Antibody variants against a DUF7718 domain-containing protein

The target is a DUF7718 domain-containing protein, and this sequence may be just one domain of it: MSATEYVVPLGENARKRHYHESEKGKITAFVVQLEVFVNDQWREVIRYDSAHGFAHMDRYYLDGRKVKKDLNLDLSEALTLADEDIKENWKAYQRVFLEGR

The starting binder is an antibody Fv: VH: QVQLVQSGAEVKKPGASVKVSCKASGYTFTDDRIHWVRQAPGQGLEWMGRIKPSSGTTKYAPRLQDRVTMTRDTSTSTVYMELSSLRSEDTAVYYCARDGDEALDYWGQGTTVTVSS VL: DVVMTQSPLSLPVTLGQPASISCKSSQSLLYGFDSNLLNWFQQRPGQSPRRLIYEASNRDSGVPDRFSGSGSGTDFTLKISRVEAEDVGVYYCMQSKRLPFTFGQGTRLEIK

In silico complex, binder last:
Amino acid sequence: MSATEYVVPLGENARKRHYHESEKGKITAFVVQLEVFVNDQWREVIRYDSAHGFAHMDRYYLDGRKVKKDLNLDLSEALTLADEDIKENWKAYQRVFLEGR
Amino acid sequence: QVQLVQSGAEVKKPGASVKVSCKASGYTFTDDRIHWVRQAPGQGLEWMGRIKPSSGTTKYAPRLQDRVTMTRDTSTSTVYMELSSLRSEDTAVYYCARDGDEALDYWGQGTTVTVSS
Amino acid sequence: DVVMTQSPLSLPVTLGQPASISCKSSQSLLYGFDSNLLNWFQQRPGQSPRRLIYEASNRDSGVPDRFSGSGSGTDFTLKISRVEAEDVGVYYCMQSKRLPFTFGQGTRLEIK
């Protein structure tokens, strides 16, 4: 059992937070999320998560609304998707989040 | 006003099967998982398995894997749990419970299954 | 499987006095950045379980503030600050970090 956690700055007001656990080379848990800094605090924008024993994505908005999506992927595939999606698309996610208030 | 309403009590003989239904309302059925948990008389709670109504995919407790089947009907917002090759030790109250934002936030009223010869 | 161990299993309490229930897990329930996937349920006589606490310390809507949860990692506690007659029942902890979800043995709370 090993656990890894780190933060990747993406811009002055944006960061990716990454957590995963593995056992014998297999992913057993993960959270990967995009946070943006607004109103003197870091806010969740999109979160990829393995909670409850399956991979899913939560999308957050400034008004507090949350949208959920089941990924229908194994945990290793979902972790890779999560890291790459945030790396590639964080600016668009940030823009939509900030403009949606 | 999330509700999970289960089918009525069952009396079965050893070797038979039972199929319990759980009808969901008050939320979008395909957004959340439904788990089944049972409780033998005077005993604690035992997790049996889970179904994802969106895809129909399941995960079962290893002890029951050979005998339990969970299915769903999205048109009626209903999940089913079938337990085969019943034994007297399967006598229990069977609960369905929703795995929403947080696990097992709403529970059905329970279905008593009695297995006796 | 993650083993959940509750103590005590029987808890007689005088009405109006505090109560405390311990739950220990065989593996860390830490998850993500600062969450613990530990839940507390109440089962009143003749009723279905009802969730009281999720993520170790968050009360569900409609749960009285005399109930509180605390702990991290492998050691967790449910506290009732002033026990009322309606609190009689069996209390279970449950971990939701790994399948199968697993429950403690239950703690029967009774008024003495």

Numbering runs sequentially along each chain and follows no antibody scheme. All structures here are models, and every effect on binding is a prediction drawn from them, not a measurement.

The site consists of several target strands and a loop running from Ser50 to Phe54. The antibody's CDR-L1 lies across the strands around target Tyr19 and Val31, while basic residues in CDR-L3 pair with target Glu21. The heavy chain meets target His52 and Phe54 in the loop, along with a charged stretch comprising Lys66, Lys68 and Asp70. Each variant is built on the best design so far, the incumbent, and compared with it.

The first variant combines heavy-chain E102D with light-chain F33Y and K97L. Heavy-chain Glu102 grazes target His52. Light-chain Phe33 rests against target Glu5, Arg17, His18, Tyr19, Val31 and Gln33, and Lys97 forms a salt bridge with target Glu21. Predicted affinity falls sharply. The model finds no reliable placement for this variant, so its contacts cannot be read. Leucine cannot keep the salt bridge, which may contribute, but the three effects are inseparable.

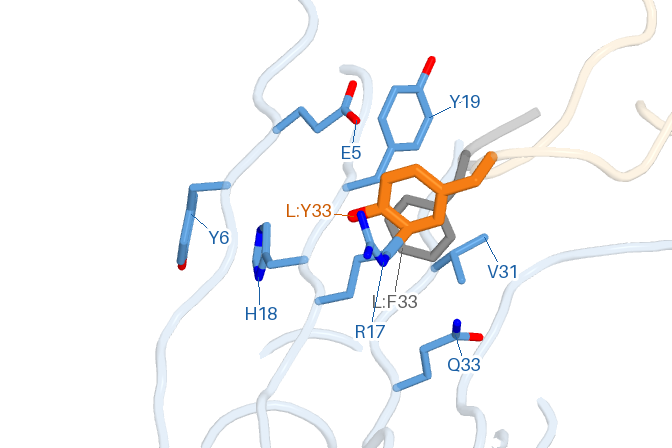
Light-chain F33Y is shown near target Arg17, Tyr19, Val31 and Gln33, with the old side chain gray, the new one orange and target residues blue. Only one of the repeated predictions is pictured each time, with dashes for its possible hydrogen bonds; some don't hold up in repeat predictions, and the text doesn't count them.

Again from the start come heavy-chain P53L, D101L and E102D. Pro53 has no stable contact and Glu102 only a marginal one, but Asp101 pairs with target Lys66 and Lys68 and hydrogen-bonds through its backbone to target His52. The combination is predicted to diminish binding greatly, and no dependable pose emerges. Putting a hydrocarbon where a carboxylate meets two lysines is a plausible cause, though losing the proline could also disturb CDR-H2.

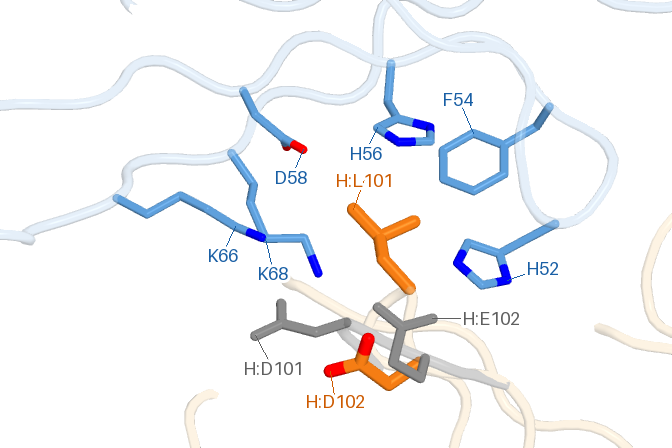
Heavy-chain D101L and E102D are shown with target His52, Lys66 and Lys68.

The next variant carries heavy-chain K52I with light-chain L30R and G32A. Lys52 lies against target Phe54 and pairs with target Asp70. Leu30 skims target Tyr19 and Glu21, and Gly32 skims target Glu5, Tyr19 and Val31. This variant is predicted to bind more tightly and becomes the incumbent. Ile52 keeps the Phe54 contact without the salt bridge, and Arg30 stays peripheral. Ala32 now packs against target Tyr19 and Val31, while the neighboring light-chain Phe33 gains a backbone hydrogen bond to target Glu5. A closer fit of CDR-L1 may outweigh the lost charge pair.

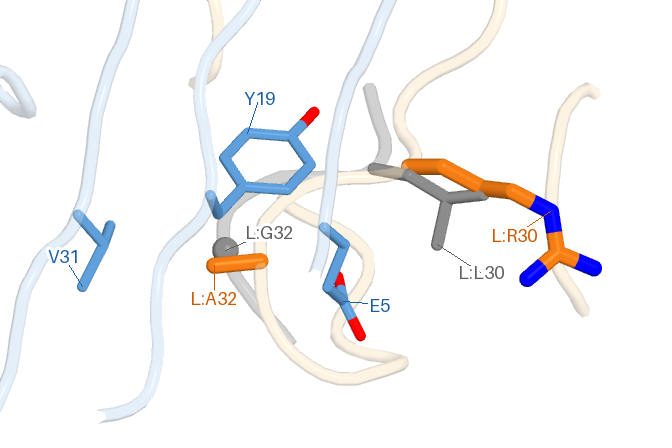
Light-chain G32A and L30R are shown with target Glu5, Tyr19 and Val31.

Heavy-chain I52K and light-chain A32G then reverse two of those replacements, alongside light-chain S35K. Ile52 contacts target Phe54, Ala32 contacts target Tyr19 and Val31, and Ser35 has no consistent partner. Predicted affinity decreases. The bridge to target Asp70 returns, but the alanine's packing and the backbone bond to target Glu5 disappear, and Lys35 sits near the like-charged target Arg47. Looser packing, repulsion or both could be responsible in this setting.

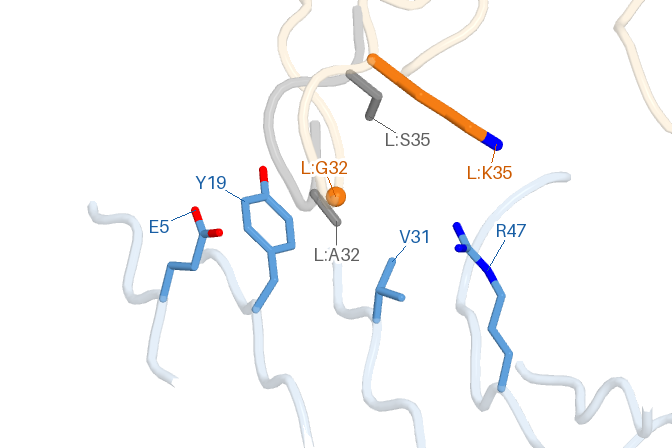
Light-chain A32G and S35K appear beside target Tyr19, Val31 and Arg47.

Another variant joins heavy-chain R50Y and G100L to light-chain F33R and L99F. Arg50 hydrogen-bonds to the backbone of target His52, Gly100 and Leu99 brush target Lys68 and His52 respectively, and Phe33 covers its broad patch on the strands. These replacements are predicted to destabilize the complex severely, leaving no trustworthy pose. An arginine facing target Arg17 and Val31 seems a poor match, although added bulk at the other positions may matter too.

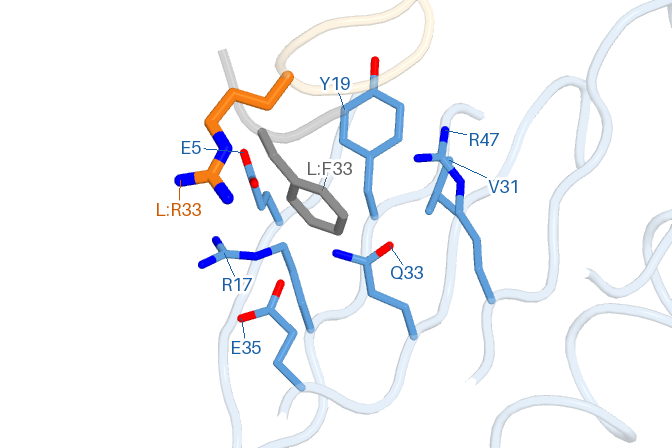
Light-chain F33R is drawn with target Glu5, Arg17, Tyr19 and Val31.

Next come heavy-chain R33Y and D99R with light-chain R98E. Arg33 lies on target Phe54 near Lys68, Asp99 packs against and hydrogen-bonds to target His52, and Arg98 pairs with target Glu21 and Glu23. The variant is predicted to bind more weakly. Heavy-chain Tyr33 contacts target Phe54 and Lys68, and Arg99 keeps hold of the histidine but brings positive charge close to that lysine. Glu98 loses both acidic partners, and a bridge from heavy-chain Asp32 to target Lys68 also goes. Both charge reversals appear to work against the target's charge pattern.

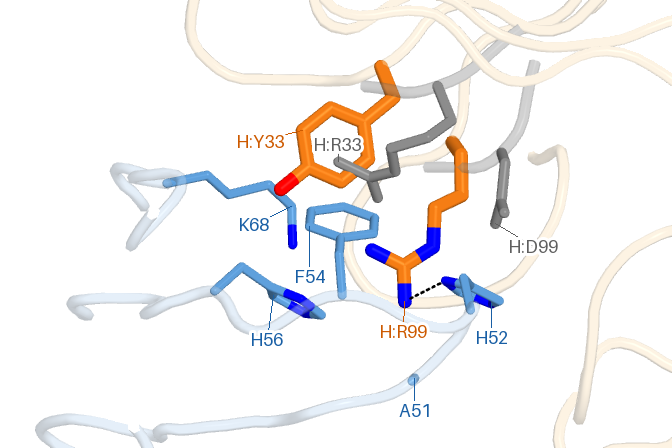
Heavy-chain R33Y and D99R are shown with target His52, Phe54 and Lys68.

The following variant makes light-chain Y31L, A32G, S35K and S96D. Tyr31 hydrogen-bonds to target Asp49 and the backbone of target Phe30 and, like Ala32, packs against target Tyr19 and Val31. Neither serine makes a lasting contact. Predicted affinity rises, and all four replacements pass into the new incumbent. Leu31 sits against target Val31, Asp49 and Ala51, and Lys35 lies along target Arg47 despite their like charges. Asp96 engages target His52 through packing, a backbone-to-backbone hydrogen bond and a further hydrogen bond. Heavy-chain Ala103 and light-chain Leu37 and Leu99 also close on that loop, though some heavy-chain contacts are lost, including the bridge to target Lys66. Since A32G and S35K also occur in an earlier losing variant, Y31L and S96D are the likelier contributors, perhaps by seating the target loop better.

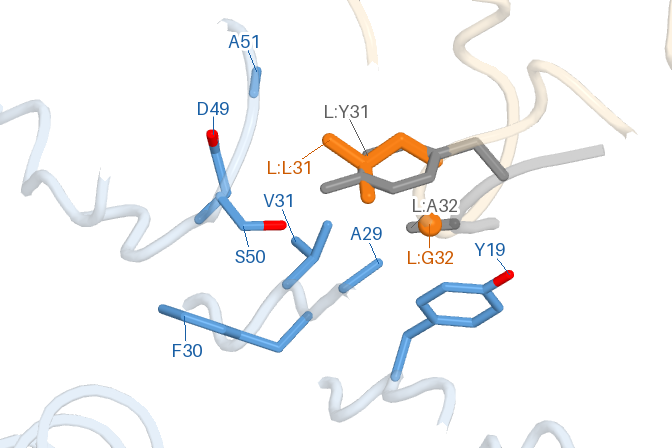
Light-chain Y31L and A32G appear with target Tyr19, Val31, Asp49 and Ala51.

On this background, heavy-chain R33W accompanies light-chain R30N, G32W and D96Y. Arg33 contacts target Phe54, Arg30 now pairs with target Glu5, Gly32 lightly meets target Tyr19 and Val31, and Asp96 holds target His52. The set is predicted to diminish binding. Both tryptophans make broad contacts, Trp33 around target Phe54 and Trp32 on the strands. However, the Glu5 bridge is lost, Tyr96 keeps only its packing and backbone bond to the histidine, and light-chain Phe33 leaves target His18 and Tyr19. The extra aromatic surface apparently fails to repay what it displaces.

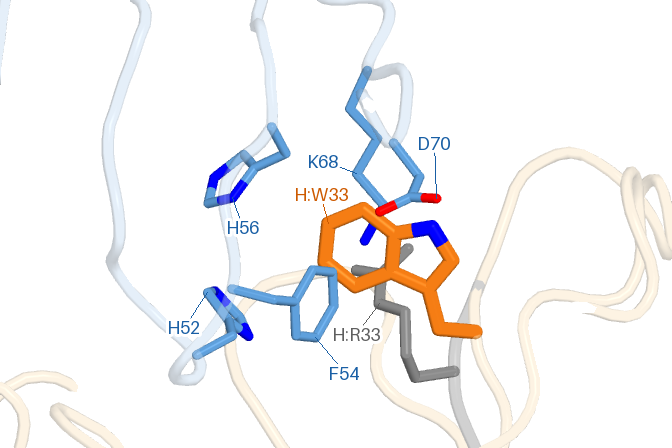
Heavy-chain R33W is drawn among target His52, Phe54, His56 and Lys68.

Light-chain F33L, K97F and R98E follow. Phe33 spans the patch around target Arg17 and Val31, Lys97 pairs with target Glu21, and Arg98 with target Glu21 and Glu23. Predicted affinity falls steeply, and the model cannot settle the antibody on the target. Removing both positive charges and presenting an acid to the glutamates is a likely cause, possibly compounded by losing the aromatic ring.

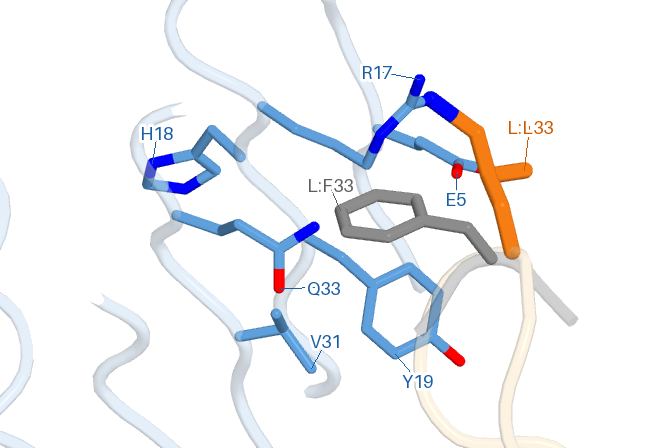
Light-chain F33L is shown with target Arg17, His18, Tyr19 and Val31.

Heavy-chain G100E is then combined with light-chain L31I and R98K. Gly100 grazes target His52 and Lys68, Leu31 contacts target Val31, Asp49 and Ala51, and Arg98 bridges target Glu21 and Glu23. This variant is predicted to bind more weakly than the incumbent. Ile31 no longer reaches target Asp49, and Lys98 keeps only target Glu21. Glu100 forms no salt bridge with target Lys68, while heavy-chain Asp99 and Ala103 lose target His52. Side-chain shape and reach seem to matter even when chemical class is conserved.

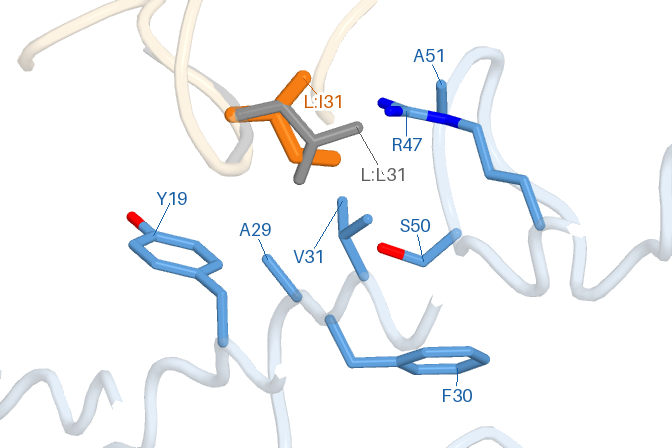
Light-chain L31I appears beside target Val31, Ser50 and Ala51.

Another variant introduces tyrosines through heavy-chain I52Y and light-chain L31Y, F33Y and F101Y. Ile52 now only skirts target Phe54 and Asp70, Leu31 and Phe33 both contact target Val31 and its surroundings, and Phe101 rests on target His52. Together they are predicted to destabilize the complex greatly. With no credible pose, contacts cannot explain the result. Cumulative crowding is possible, as is an unwelcome hydroxyl near the histidine.

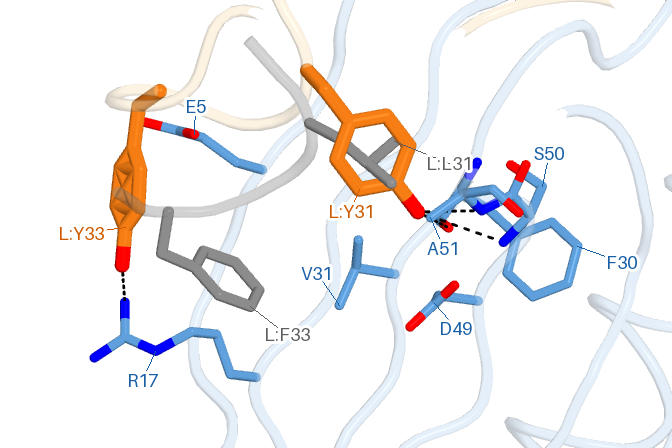
Light-chain L31Y and F33Y are drawn with target Arg17, Val31, Asp49 and Ala51.

Heavy-chain R33E and E102P come next, with light-chain L31Y. Arg33 lies on target Phe54 close to Lys68, Glu102 brushes target His52, and Leu31 contacts target Val31, Asp49 and Ala51. Predicted affinity decreases. The new contacts look attractive: Glu33 pairs with target Lys68, and Tyr31 hydrogen-bonds to target Asp49, Ser50 and nearby backbone. Yet heavy-chain Ala103 and light-chain Lys35 and Leu37 lose their packing on target His52, Arg47 and Ala51 respectively. A close fit around the loop may be worth more than the added polar bonds.

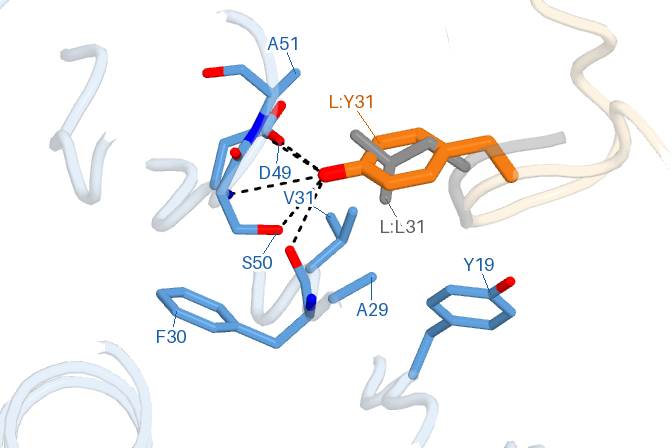
Light-chain L31Y is shown with target Phe30, Val31, Asp49, Ser50 and Ala51.

The next replacements are light-chain L31V, G32V, K35W and F101H. Leu31 sits against target Val31, Asp49 and Ala51, Gly32 skims target Tyr19 and Val31, Lys35 lies along target Arg47, and Phe101 contacts target His52. The variant is predicted to bind far more weakly and has no well-defined pose. Adjacent beta-branched residues and a tryptophan might distort CDR-L1, and position 101 becomes more polar, but these explanations are conjecture.

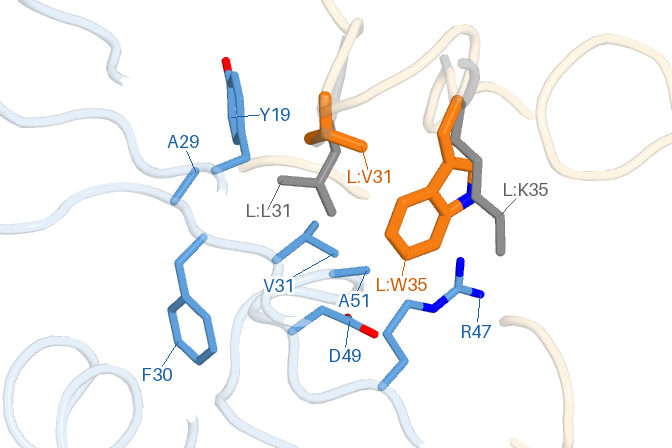
Light-chain L31V and K35W appear with target Val31, Arg47, Asp49 and Ala51.

Heavy-chain R50N is then tried with light-chain R30L and F33Y. Arg50 makes only glancing contact with target Gly53 and Phe54, Arg30 pairs with target Glu5, and Phe33 covers its usual patch. Predicted affinity increases, making this the incumbent. Asn50 has no stable partner and Leu30 gives up the salt bridge. Tyr33 packs more narrowly, on target Arg17 and Val31, and hydrogen-bonds to target Gln33. Light-chain Asp96 loses a hydrogen bond to target His52, but heavy-chain Asp99 gains packing on target Phe54 and a bridge to target Lys68, which is no longer close to heavy-chain Arg33. Better charge pairing and the tyrosine's bond may both help. F33Y also occurs in two heavily losing variants, so its companions evidently matter.

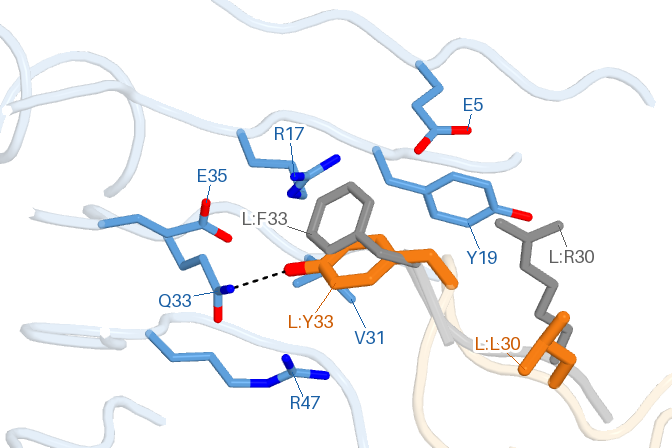
Light-chain F33Y and R30L are drawn with target Glu5, Arg17, Val31 and Gln33.

A further variant combines heavy-chain D99S with light-chain Y33F, D34G and K97F. Asp99 engages target His52, Phe54 and Lys68, and Tyr33 bonds to target Gln33. Asp34 pairs with target Arg47 near Glu44, and Lys97 with target Glu21. Predicted affinity falls a long way. Ser99 and Gly34 make no persistent contact, Phe97 rests on target Ala29, and Phe33 recovers its broad packing. The lost salt bridges probably dominate, despite a new one between heavy-chain Glu102 and target Lys66.

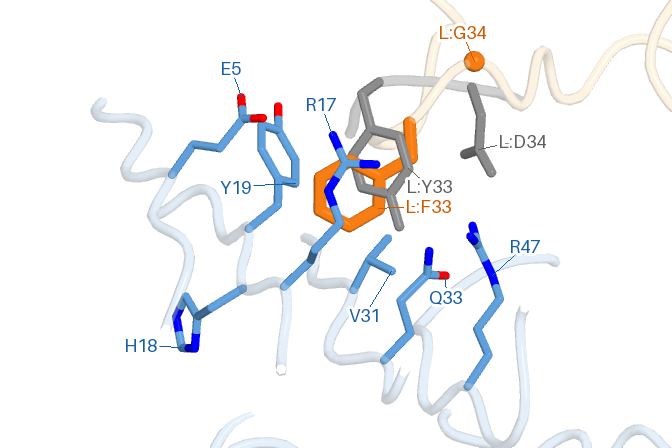
Light-chain Y33F and D34G are shown with target Arg17, Tyr19, Gln33 and Arg47.

The best design overall is therefore the incumbent formed by heavy-chain R50N with light-chain R30L and F33Y: VH: QVQLVQSGAEVKKPGASVKVSCKASGYTFTDDRIHWVRQAPGQGLEWMGNIIPSSGTTKYAPRLQDRVTMTRDTSTSTVYMELSSLRSEDTAVYYCARDGDEALDYWGQGTTVTVSS VL: DVVMTQSPLSLPVTLGQPASISCKSSQSLLLGYDKNLLNWFQQRPGQSPRRLIYEASNRDSGVPDRFSGSGSGTDFTLKISRVEAEDVGVYYCMQDKRLPFTFGQGTRLEIK

It differs from the start by heavy-chain R50N and K52I and light-chain Y31L, F33Y, S35K and S96D. Its interface is confidently modeled, and it is predicted to bind far more tightly than the start.

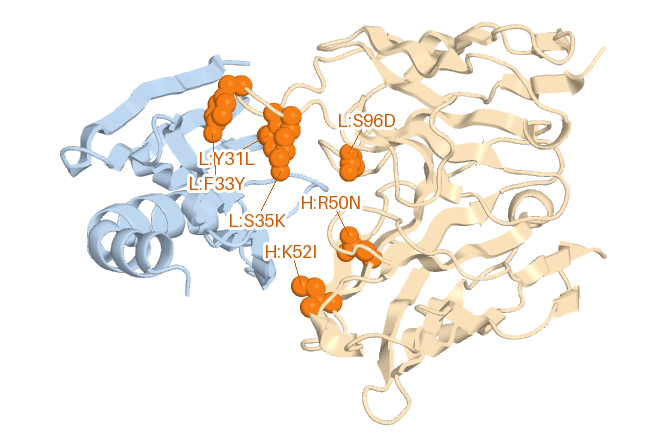
The final complex is shown with the target pale blue, the binder pale orange and the side chains that differ from the start as orange spheres.

The predictions favor a binder that encloses target His52 and matches the charges around it, although no replacement is tested alone. Heavy-chain Asp99 and Ala103 and light-chain Asp96 and Phe101 surround that histidine with hydrogen-bonding groups and nonpolar surface. Beside them, heavy-chain Arg33 lies on target Phe54 and pairs with target Asp70, while heavy-chain Ile52, Ser55 and Thr57 meet target Asn72. Acidic side chains suit heavy-chain positions 32 and 99, facing target Lys68, and light-chain position 34, facing target Arg47. Basic ones suit light-chain positions 97 and 98, with arginine at 98 reaching both target Glu21 and Glu23. Over target Val31, the favored light chain has leucine at 31, a small residue at 32 and an aromatic ring at 33.

The predictions disfavor variants that remove or reverse those complementary charges, replace light-chain Phe101 or heavy-chain Arg33, or put bulky side chains at light-chain position 32 or heavy-chain position 100. Extra hydrogen bonds or larger rings do not ensure higher predicted affinity when they come at the expense of the neighboring fit.